# Designing Against a Tryptophan: A Minibinder for a Peptidase C51 Domain

The first thing to notice on this target is a tryptophan, a broad aromatic side chain in a loop of the Peptidase C51 domain-containing protein from Pseudomonadota. The binder is a 64-residue minibinder. Every structure and every binding effect described here comes out of a computer model, and none has been measured.

Target sequence: MPVDAAAVAKLQQACDKAAALYPNSCSHSVWYVIQQYLPNQPWMNANALMDHVQGQRHWRSVPASQVGALARGGALIVGGKKESGHGHVIVVYPGPDKAAGGYSYTRGGKTETLRTRGSYPPAMSTSLGGWPGARSKGDKTIWDPWASDAKFAQVTFWQLVQ

Starting design sequence: MSEELRRLYRSLTPEQRRFLRRKMRENRELIASLSSAEERLDFMQQIISAWKWANGEDDDDYFN

A model of the two together, with the target as the first chain:
């Protein structure tokens, strides 16, 4: 894939600004990034956005194994998983693959550690919740928000294609 | 104010309401920028999901 430095810079800058503007809302940060490419994109919550991209010709499904290389080439890739309550959405951040995990978190009054594991592309992800894996400015990976191989297998990725 | 927002708030325990109010204050600028009741309802529901996760409730799937 040819590298388009301007496309990579645009994607990186959009993600950086989205995470700064919307650190506590995944749907708003992803919506902000999309608006840099599609200025008329309305805000949708995470579940609705995942339904929307699935139904649109200008979004194509891409396998998780390809999203890192595509983002390093400057492609806008939205990832997400619907939930019965609130889903979660991210943007694949351009950069080299890196280990997931490697941080501690507190839940139910107990501190636990998620050990480093695997190798995955970086992600832009924002979240209100306490799970640190859902907060990434490219420092964490596309796997970290879900922190489970079973849940990650259900995440789908969609590239903006024109 | 939507009836869904009022219904959600009334359904919460005192502890959940206190957490909700605190998170709403912490995110005052974001909330002021939201243009619709739908966005505000979604944000409030995410706060409640965050409370449930932090307190070891049954739902591990909400990482927002």
């Amino acid at each position: 894939m040819p590298v388009d430095a301007a496309a990579v810079a645009k994607l990186q800058q959009a993600c950086d600004k989205a995470a700064a503007l919307y650190p506590n809302s995944c749907s708003h940060s992803v919506w902000y990034v999309i608006q840099q490419y599609l200025p008329n994109q309305p805000w949708m919550n995470a579940n609705a956005l995942m339904d929307h991209v699935q139904g649109q010709r200008h979004w194509r499904s891409v396998p998780a194994s390809q999203v890192g290389a595509l983002a390093r080439g400057g492609a806008l890739i939205v990832g997400g998983k619907k939930e019965s309550g609130h889903g979660h959405v991210i943007v694949v951040y351009p950069g080299p693959d890196k280990a997931a995990g490697g941080y501690s978190y507190t839940r139910g009054g107990k501190t636990e550690t998620l050990r480093t594991r695997g190798s995955y592309p970086p992600a832009m992800s924002t979240s209100l919740g306490g799970w640190p894996g859902a907060r990434s400015k490219g420092d964490k990976t596309i796997w970290d928000p879900w922190a489970s191989d079973a849940k990650f297998a259900q995440v789908t990725f969609w590239q903006l294609v024109q | 104010m939507s009836e869904e927002l009022r219904r959600l708030y009334r359904s919460l325990t005192p502890e959940q309401r206190r957490f909700l109010r605190r998170k709403m204050r912490e995110n005052r600028e974001l909330i002021a920028s939201l243009s619709s009741a739908e966005e505000r309802l979604d944000f409030m529901q995410q706060i409640i999901s965050a409370w449930k996760w932090a307190n070891g409730e049954d739902d591990d799937d909400y990482f927002n």

That tryptophan is the target's Trp131. In the starting design, the binder's Trp53, in helix 3, packs on it and on the target's Tyr105, Arg107 and Gly130. The binder's Phe63, in the C-terminal tail, leans on Trp131 too. The tail's Asp60 and Asp61 form salt bridges with the target's Arg107 and Lys151, though Asp61 also sits near the target's acidic Glu83. Farther away, the binder's Leu30 and Leu34 meet the target's Tyr22 and His28.

Each design below mutates the parent, the best design so far, and replaces it only if it ranks higher. Try answering each question before reading on.

## Helix 3 and the tail beside Trp131

After the mutations Leu34 to Thr and Phe63 to Ser, does predicted binding to the target go down? No, it stays level, and the starting design remains the parent. Leu34, in a loop, packs on the target's His28, while Thr34 only grazes it. Phe63 packs on Trp131, and Ser63 finds no lasting partner. The binder shifts, and its Tyr62 leaves the target's Gly85 to pack on Trp131. One aromatic ring taking over from another may be why the loss is not felt.

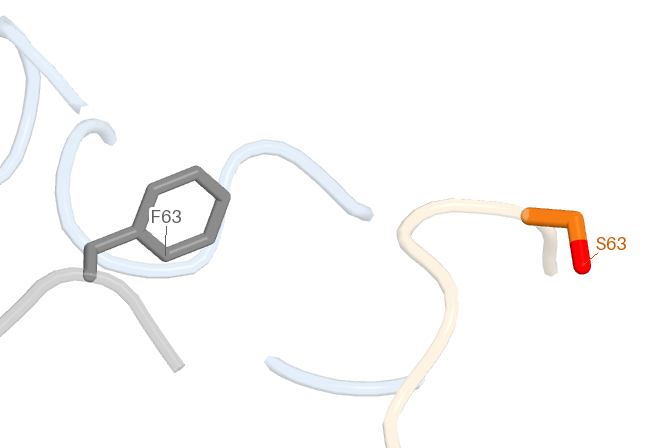
Phe63 to Ser, with the old side chain in gray and the new one in orange, the old binder laid onto the new pose; no target residue, which would be blue, is close enough to be drawn. The close-ups each come from a single predicted structure, whose polar contacts are dashed; a bond that most other predictions lack is treated as absent in the text.

Do Glu39 to Lys, Phe43 to Ile and Ala50 to Leu, all in helix 3, raise, lower or preserve predicted binding? They lower it, and the parent stays. Glu39 hydrogen-bonds to the target's His28 and packs on its Trp43; Phe43 and Ala50 make only light contacts, with Asn24 and Leu128 and with Gly129. The model settles on no trustworthy pose for the new design, so its contacts cannot be read. Lys39 does reverse the charge facing His28, which may contribute.

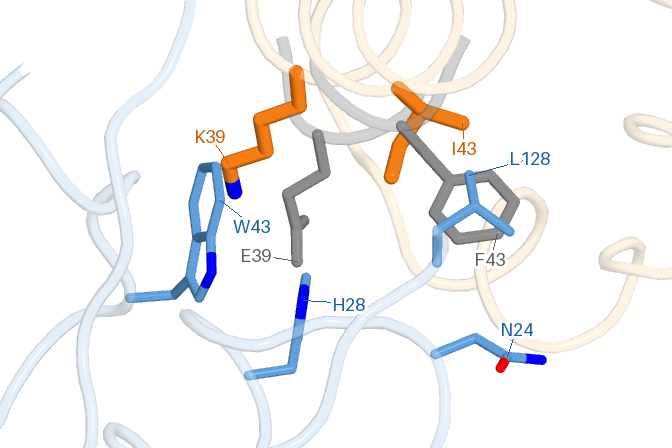
Glu39 to Lys and Phe43 to Ile, shown with the target's Asn24, His28, Trp43 and Leu128.

Does the variant with Asp42 to Glu, Glu57 to Asn and Tyr62 to Ala show enhanced predicted affinity over the parent? No, it is comparable, and the parent stays. In helix 3, Glu42 keeps Asp42's hydrogen bond to the target's His86 and its packing on Asn45, but gives up Trp43. Position 57, in a loop, has no steady contact either way. Tyr62 hydrogen-bonds to Ser84 and to the backbone of Gly85, and packs on Gly85 and His86; Ala62 packs on Trp131 instead. Keeping an acid at position 42 probably helps to hold the balance.

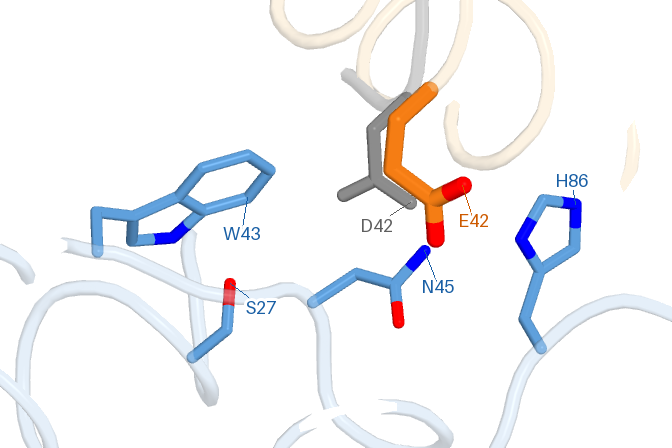
Asp42 to Glu, shown with the target's Ser27, Trp43, Asn45 and His86.

After the mutations Glu39 to Phe, Trp53 to Glu, Ala54 to Leu and Tyr62 to Asn, does predicted binding go down? Yes, it goes down, and the parent stays. Trp53 packs on four target residues, and its backbone hydrogen-bonds to Arg107. Beside it, Ala54 pairs backbone to backbone with Gly108. Again the model offers no reliable pose, so the fate of these contacts, and of those at Glu39 and Tyr62, is unknown. A charged Glu53 would be a poor stand-in for an aromatic ring beside Trp131.

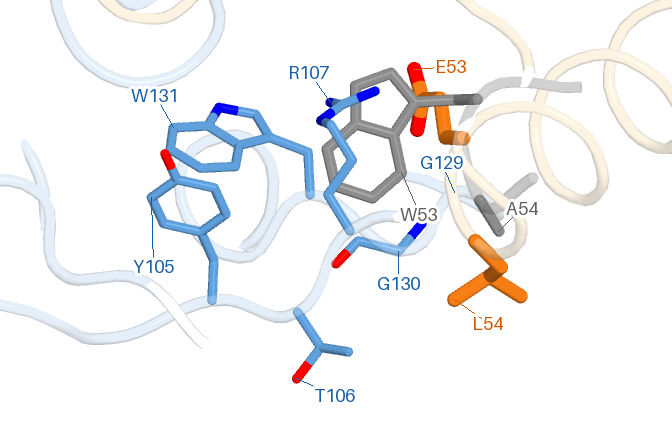
Trp53 to Glu and Ala54 to Leu, shown with the target's Tyr105, Thr106, Arg107, Gly129, Gly130 and Trp131.

## Position 30 and the tail

Do Leu30 to Phe, Asp58 to Ser and Tyr62 to Phe raise, lower or preserve predicted binding? They raise it, by a large margin, and this design becomes the parent. In helix 2, Leu30 packs on the target's Tyr22 alone; Phe30 reaches Tyr22, Ser25 and His28. In the tail, Ser58 lightly touches Arg107, where Asp58 has no steady contact. Phe62 loses all of Tyr62's contacts, while the neighboring Phe63 gains Gly87. The larger aromatic surface at position 30 is a likely contributor, though the three mutations are not separated.

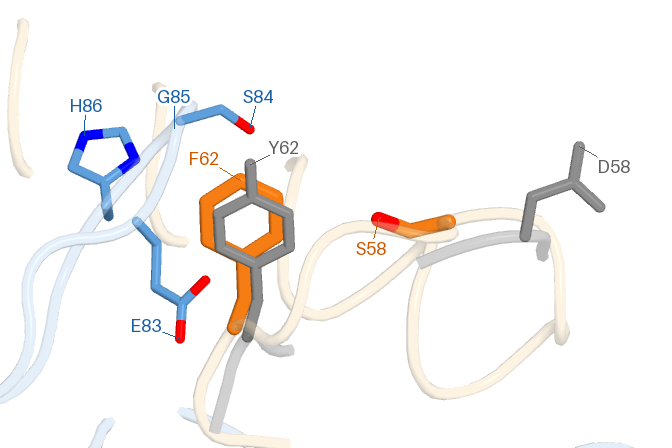
Tyr62 to Phe and Asp58 to Ser, shown with the target's Glu83, Ser84, Gly85 and His86.

Does the variant with Phe30 to Asn, Ser49 to Thr and Asp61 to Lys show enhanced predicted affinity over the new parent? No, it is diminished, and the parent stays. Asn30 keeps none of Phe30's contacts, and Thr49, in helix 3, loses a light touch on His86. Lys61 gives up the salt bridge with the target's Lys151 and packs on Trp131. The binder shifts, and Leu34, Glu38 and Glu39 lose contacts with His28 or Trp43. Small, polar Asn30 probably cannot replace an aromatic ring against Tyr22.

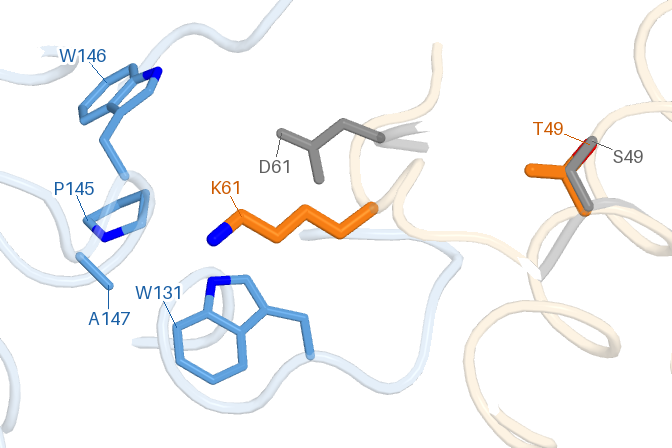
Asp61 to Lys and Ser49 to Thr, the old binder laid onto the new pose, shown with the target's Trp131, Pro145, Trp146 and Ala147.

After the mutations Leu5 to Gln, Met24 to Leu, Glu57 to Leu and Asp61 to Pro, does predicted binding go down? No, it goes up instead, and this design becomes the parent. Positions 5, 24 and 57 touch nothing steadily before or after. Pro61 trades the salt bridge with Lys151 for packing on Trp131. Next to it, Phe62 now packs on Gly87 and pairs with it backbone to backbone, and Phe63 moves from Gly87 to Ser84. Proline's nonpolar ring plausibly suits Trp131, but the other three mutations may matter in ways the contacts do not show.

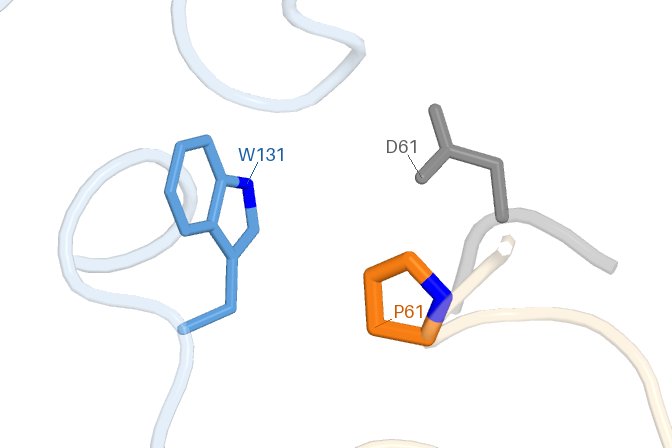
Asp61 to Pro, the old binder laid onto the new pose, shown with the target's Trp131.

## Asn24, His28 and the charged tail

Do Asn27 to Gly, Glu38 to Gly, Phe43 to Arg and Asp60 to Leu raise, lower or preserve predicted binding? They lower it, severely, and the parent stays. Asn27, in helix 2, hydrogen-bonds to the target's Asn24, and Glu38 packs on Trp43; with no side chain, glycine probably cannot do either job. Arg43 still packs on Asn24 and Leu128 and adds a hydrogen bond to Asn24's backbone. Leu60 swaps a salt bridge with Lys151 for packing on Trp131. The binder also shifts, losing Trp53's backbone hydrogen bond to Arg107 and Asp59's salt bridge with it.

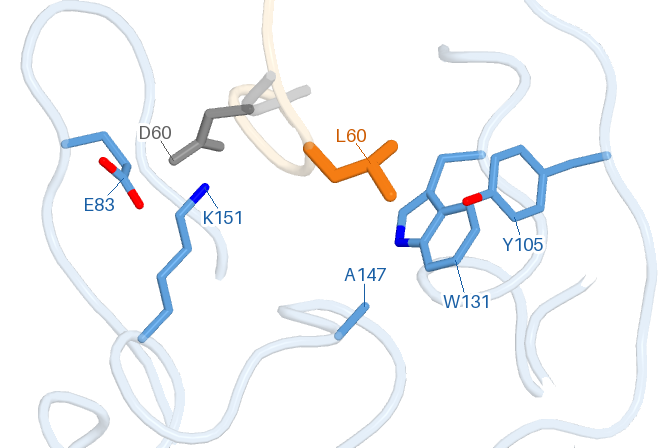
Asp60 to Leu, shown with the target's Glu83, Tyr105, Trp131, Ala147 and Lys151.

Does the variant with Asn27 to Asp, Ala50 to Gln, Ser58 to Gln and Pro61 to Val show enhanced predicted affinity over the parent? No, it is far weaker, and the parent stays. Asp27 keeps the hydrogen bond to Asn24, and Gln58 keeps the backbone hydrogen bond to Arg107. Gln50 even gains, packing on Gly129 and hydrogen-bonding to Gly130's backbone. Val61, however, loses Trp131, Phe62 loses Gly87, and Phe63 loses Ser84. The disturbed tail is the likeliest explanation, though no single mutation can be blamed.

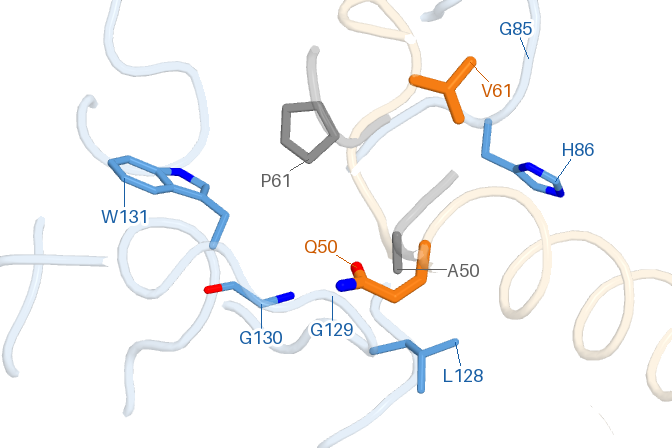
Ala50 to Gln and Pro61 to Val, shown with the target's Gly85, His86, Leu128, Gly129, Gly130 and Trp131.

After the mutations Phe30 to Met, Leu34 to Ser, Glu39 to Arg and Asp60 to Leu, does predicted binding go down? Yes, it falls a long way, and the parent stays. Met30 keeps Phe30's contacts with Tyr22, Ser25 and His28. Ser34 merely brushes His28, and Arg39 keeps Trp43 but loses His28 entirely. Leu60 lacks the salt bridge with Lys151, and Asp59 loses its own with Arg107. Replacing an acid with a base at position 39 probably costs the hydrogen bond to His28, but the four changes arrive together.

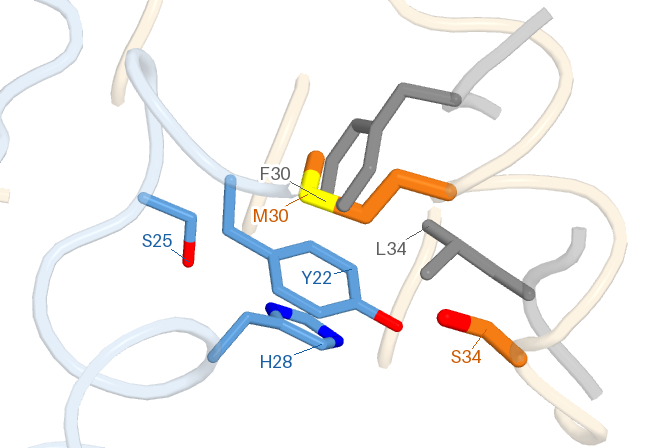
Phe30 to Met and Leu34 to Ser, shown with the target's Tyr22, Ser25 and His28.

## Position 62 and Trp53

Do Asn27 to Thr and Phe62 to Gln raise, lower or preserve predicted binding? They lower it, severely, and the parent stays. Thr27 barely reaches Asn24 and loses the hydrogen bond. Phe62 packs on the target's His86, Gly87, His88, Ala134, Pro145 and Trp146; Gln62 leaves them all for Ser127 and Gly129, hydrogen-bonding to Ser127 and to Gly129's backbone. A polar side chain is probably a poor match for the largely nonpolar and aromatic surroundings that Phe62 occupies.

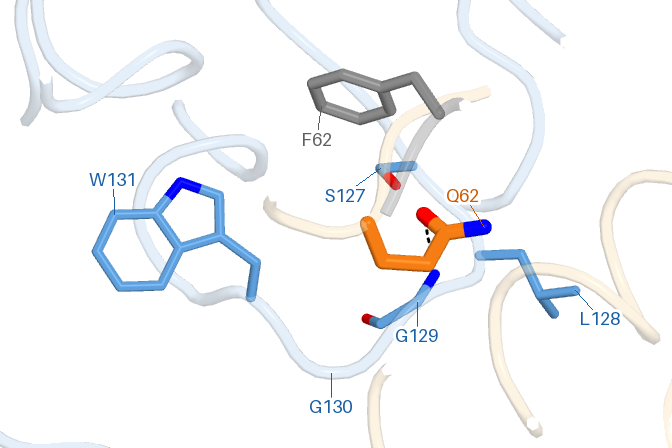
Phe62 to Gln, the old binder laid onto the new pose, shown with the target's Ser127, Leu128, Gly129, Gly130 and Trp131.

Does the variant with Glu38 to Asp, Glu39 to Arg, Trp53 to Phe and Phe62 to Leu show enhanced predicted affinity over the parent? No, it is far weaker, and the parent stays. Asp38 no longer reaches Trp43, and Arg39 keeps its packing but not its hydrogen bond to His28. Phe53 holds Arg107 and Gly130 but loses Tyr105, Trp131 and the backbone hydrogen bond. Leu62 keeps only His88, Pro145 and Trp146. Smaller side chains at 53 and 62 likely cover less of the target.

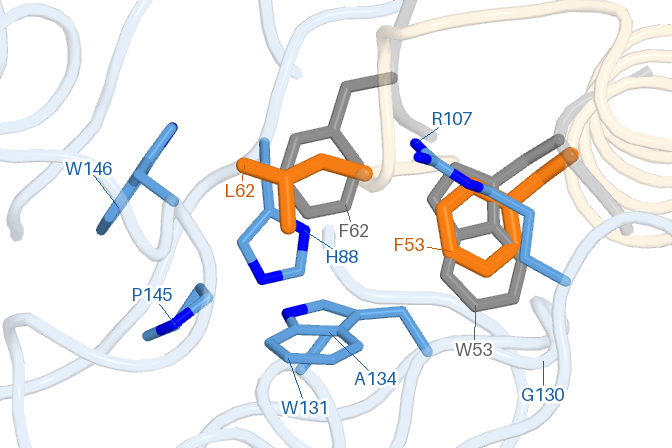
Phe62 to Leu and Trp53 to Phe, shown with the target's His88, Arg107, Gly130, Trp131, Ala134, Pro145 and Trp146.

After the mutations Trp53 to Met and Asn55 to Ser, does predicted binding go down? Yes, very much so, and the parent stays. Met53 keeps no steady contact, and Ser55 loses a faint touch on Gly108. The binder shifts, and backbone hydrogen bonds from Ala54, Ser58 and Phe62 disappear. Methionine is nonpolar but has no aromatic ring, which may be what this spot lacks.

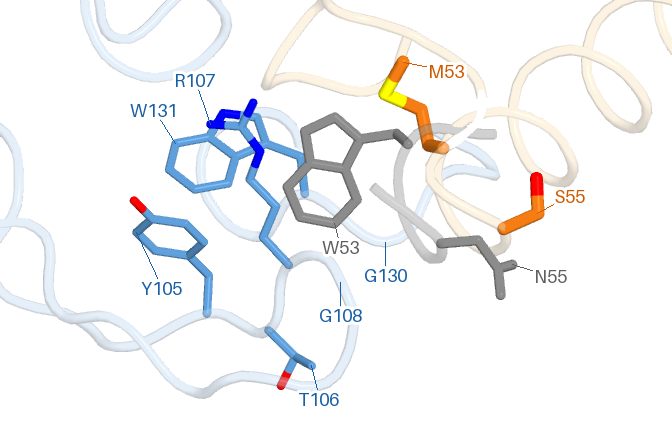
Trp53 to Met and Asn55 to Ser, shown with the target's Tyr105, Thr106, Arg107, Gly108, Gly130 and Trp131.

Do Phe30 to Lys and Ala54 to Gly raise, lower or preserve predicted binding? They lower it, severely, and the parent stays. Lys30 still packs on Tyr22 and hydrogen-bonds to Leu21's backbone, but it loses Ser25 and His28. Gly54 keeps the backbone pairing with Gly108. Elsewhere, Phe43 lets go of Asn24 and Leu128. A charged, non-aromatic side chain probably serves this aromatic neighborhood less well.

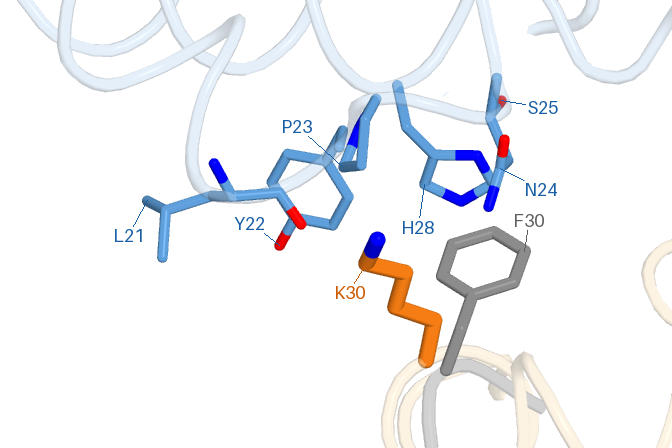
Phe30 to Lys, shown with the target's Leu21, Tyr22, Pro23, Asn24, Ser25 and His28.

## The tail end, Glu83 and Asn24

Does the variant with Asp60 to Ser and Phe63 to Ala show enhanced predicted affinity over the parent? Yes, enhanced, and it becomes the parent. Asp60 has a salt bridge with Lys151 but sits close to Glu83, another acid. Ser60 gives up the salt bridge and hydrogen-bonds to Glu83. Ala63 packs on Glu83, where Phe63 packs on Ser84. Relief from like-charge repulsion is a reasonable guess, though the two mutations are not tested apart.

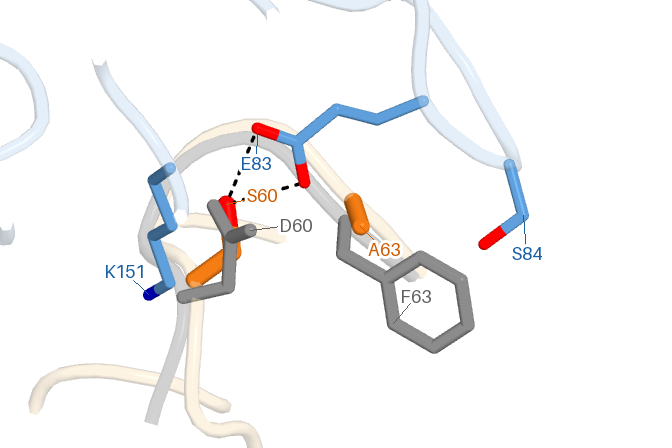
Asp60 to Ser and Phe63 to Ala, shown with the target's Glu83, Ser84 and Lys151.

After the mutations Asn55 to Leu and Phe62 to Ser, does predicted binding go down? Yes, it drops steeply, and the parent stays. Position 55 barely touches Gly108 in either form. Ser62 keeps His88 and Trp146, adding a hydrogen bond to the latter, but loses Glu83, Gly87, Ala134 and Pro145. Ser49 also loses His86. One hydrogen bond probably does not repay the loss of so much aromatic surface.

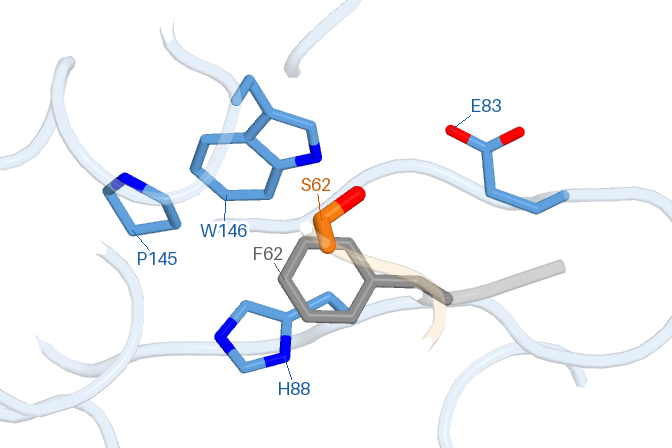
Phe62 to Ser, the old binder laid onto the new pose, shown with the target's Glu83, His88, Pro145 and Trp146.

Do Asn27 to Val, Phe43 to His and Ala63 to Gln raise, lower or preserve predicted binding? They lower it, and the parent stays. Val27 only skims Asn24, without the hydrogen bond. His43 still packs on Asn24 but loses Leu128, and Gln63 swaps packing on Glu83 for faint touches on Glu83, Ser84 and His86. Nonpolar Val27 cannot offer a side-chain hydrogen bond, which may be part of the loss.

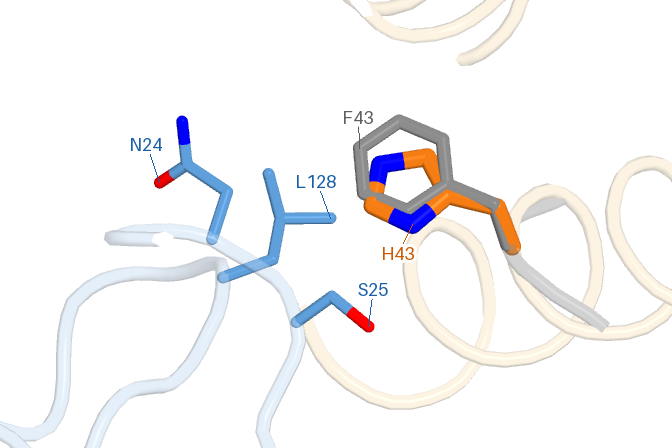
Phe43 to His, shown with the target's Asn24, Ser25 and Leu128.

## What this target wants from a binder

The best design overall is the one that brings in Ser60 and Ala63, on top of the mutations carried forward before it. It is predicted to bind far better than the starting design, with a confidently modelled interface.

Final design sequence: MSEEQRRLYRSLTPEQRRFLRRKLRENREFIASLSSAEERLDFMQQIISAWKWANGLSDSPFAN

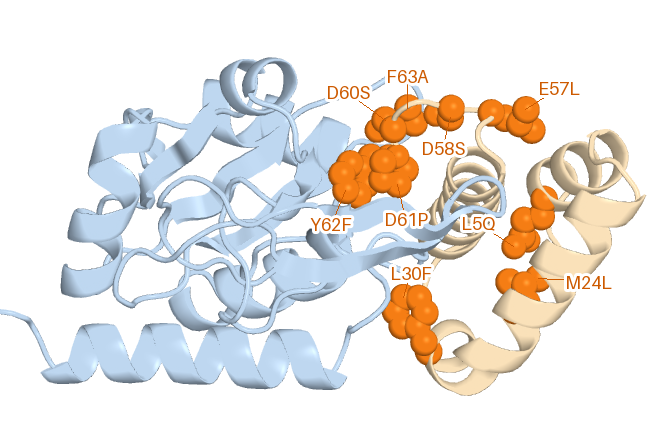
The whole final complex, with the target in pale blue, the binder in pale orange, and the side chains that differ from the start as orange spheres.

The predictions favor large aromatic side chains at three binder positions. Trp53 covers the target's Trp131, Tyr105 and Arg107, and every replacement tried there comes in a weaker design. Phe62 fills the area around His88, Pro145 and Trp146; once it is settled there, Gln, Leu and Ser all accompany large losses. Phe30 spans Tyr22 to His28. Met30 keeps those contacts in a design that still fails to improve, so its own effect stays open.

Around these, the predictions favor Asn27 for its hydrogen bond to Asn24, and an acid at position 39 facing His28. Asp27 keeps its bond yet sits in a much weaker design, so that contact alone is not enough. Position 42 seems to tolerate either acid.

In the tail, a compact nonpolar Pro61 against Trp131 and a small polar Ser60 beside Glu83 look favorable, while Lys61, Val61 and Leu60 appear only in weaker designs. Position 63 is less settled, though small Ala63 belongs to the best design.

What to avoid, as far as the predictions go, is polar or charged side chains in the aromatic spots, a base at position 39, and needless acids near Glu83. Most of these mutations were tested in company, so each lesson is a good first guess to test alone.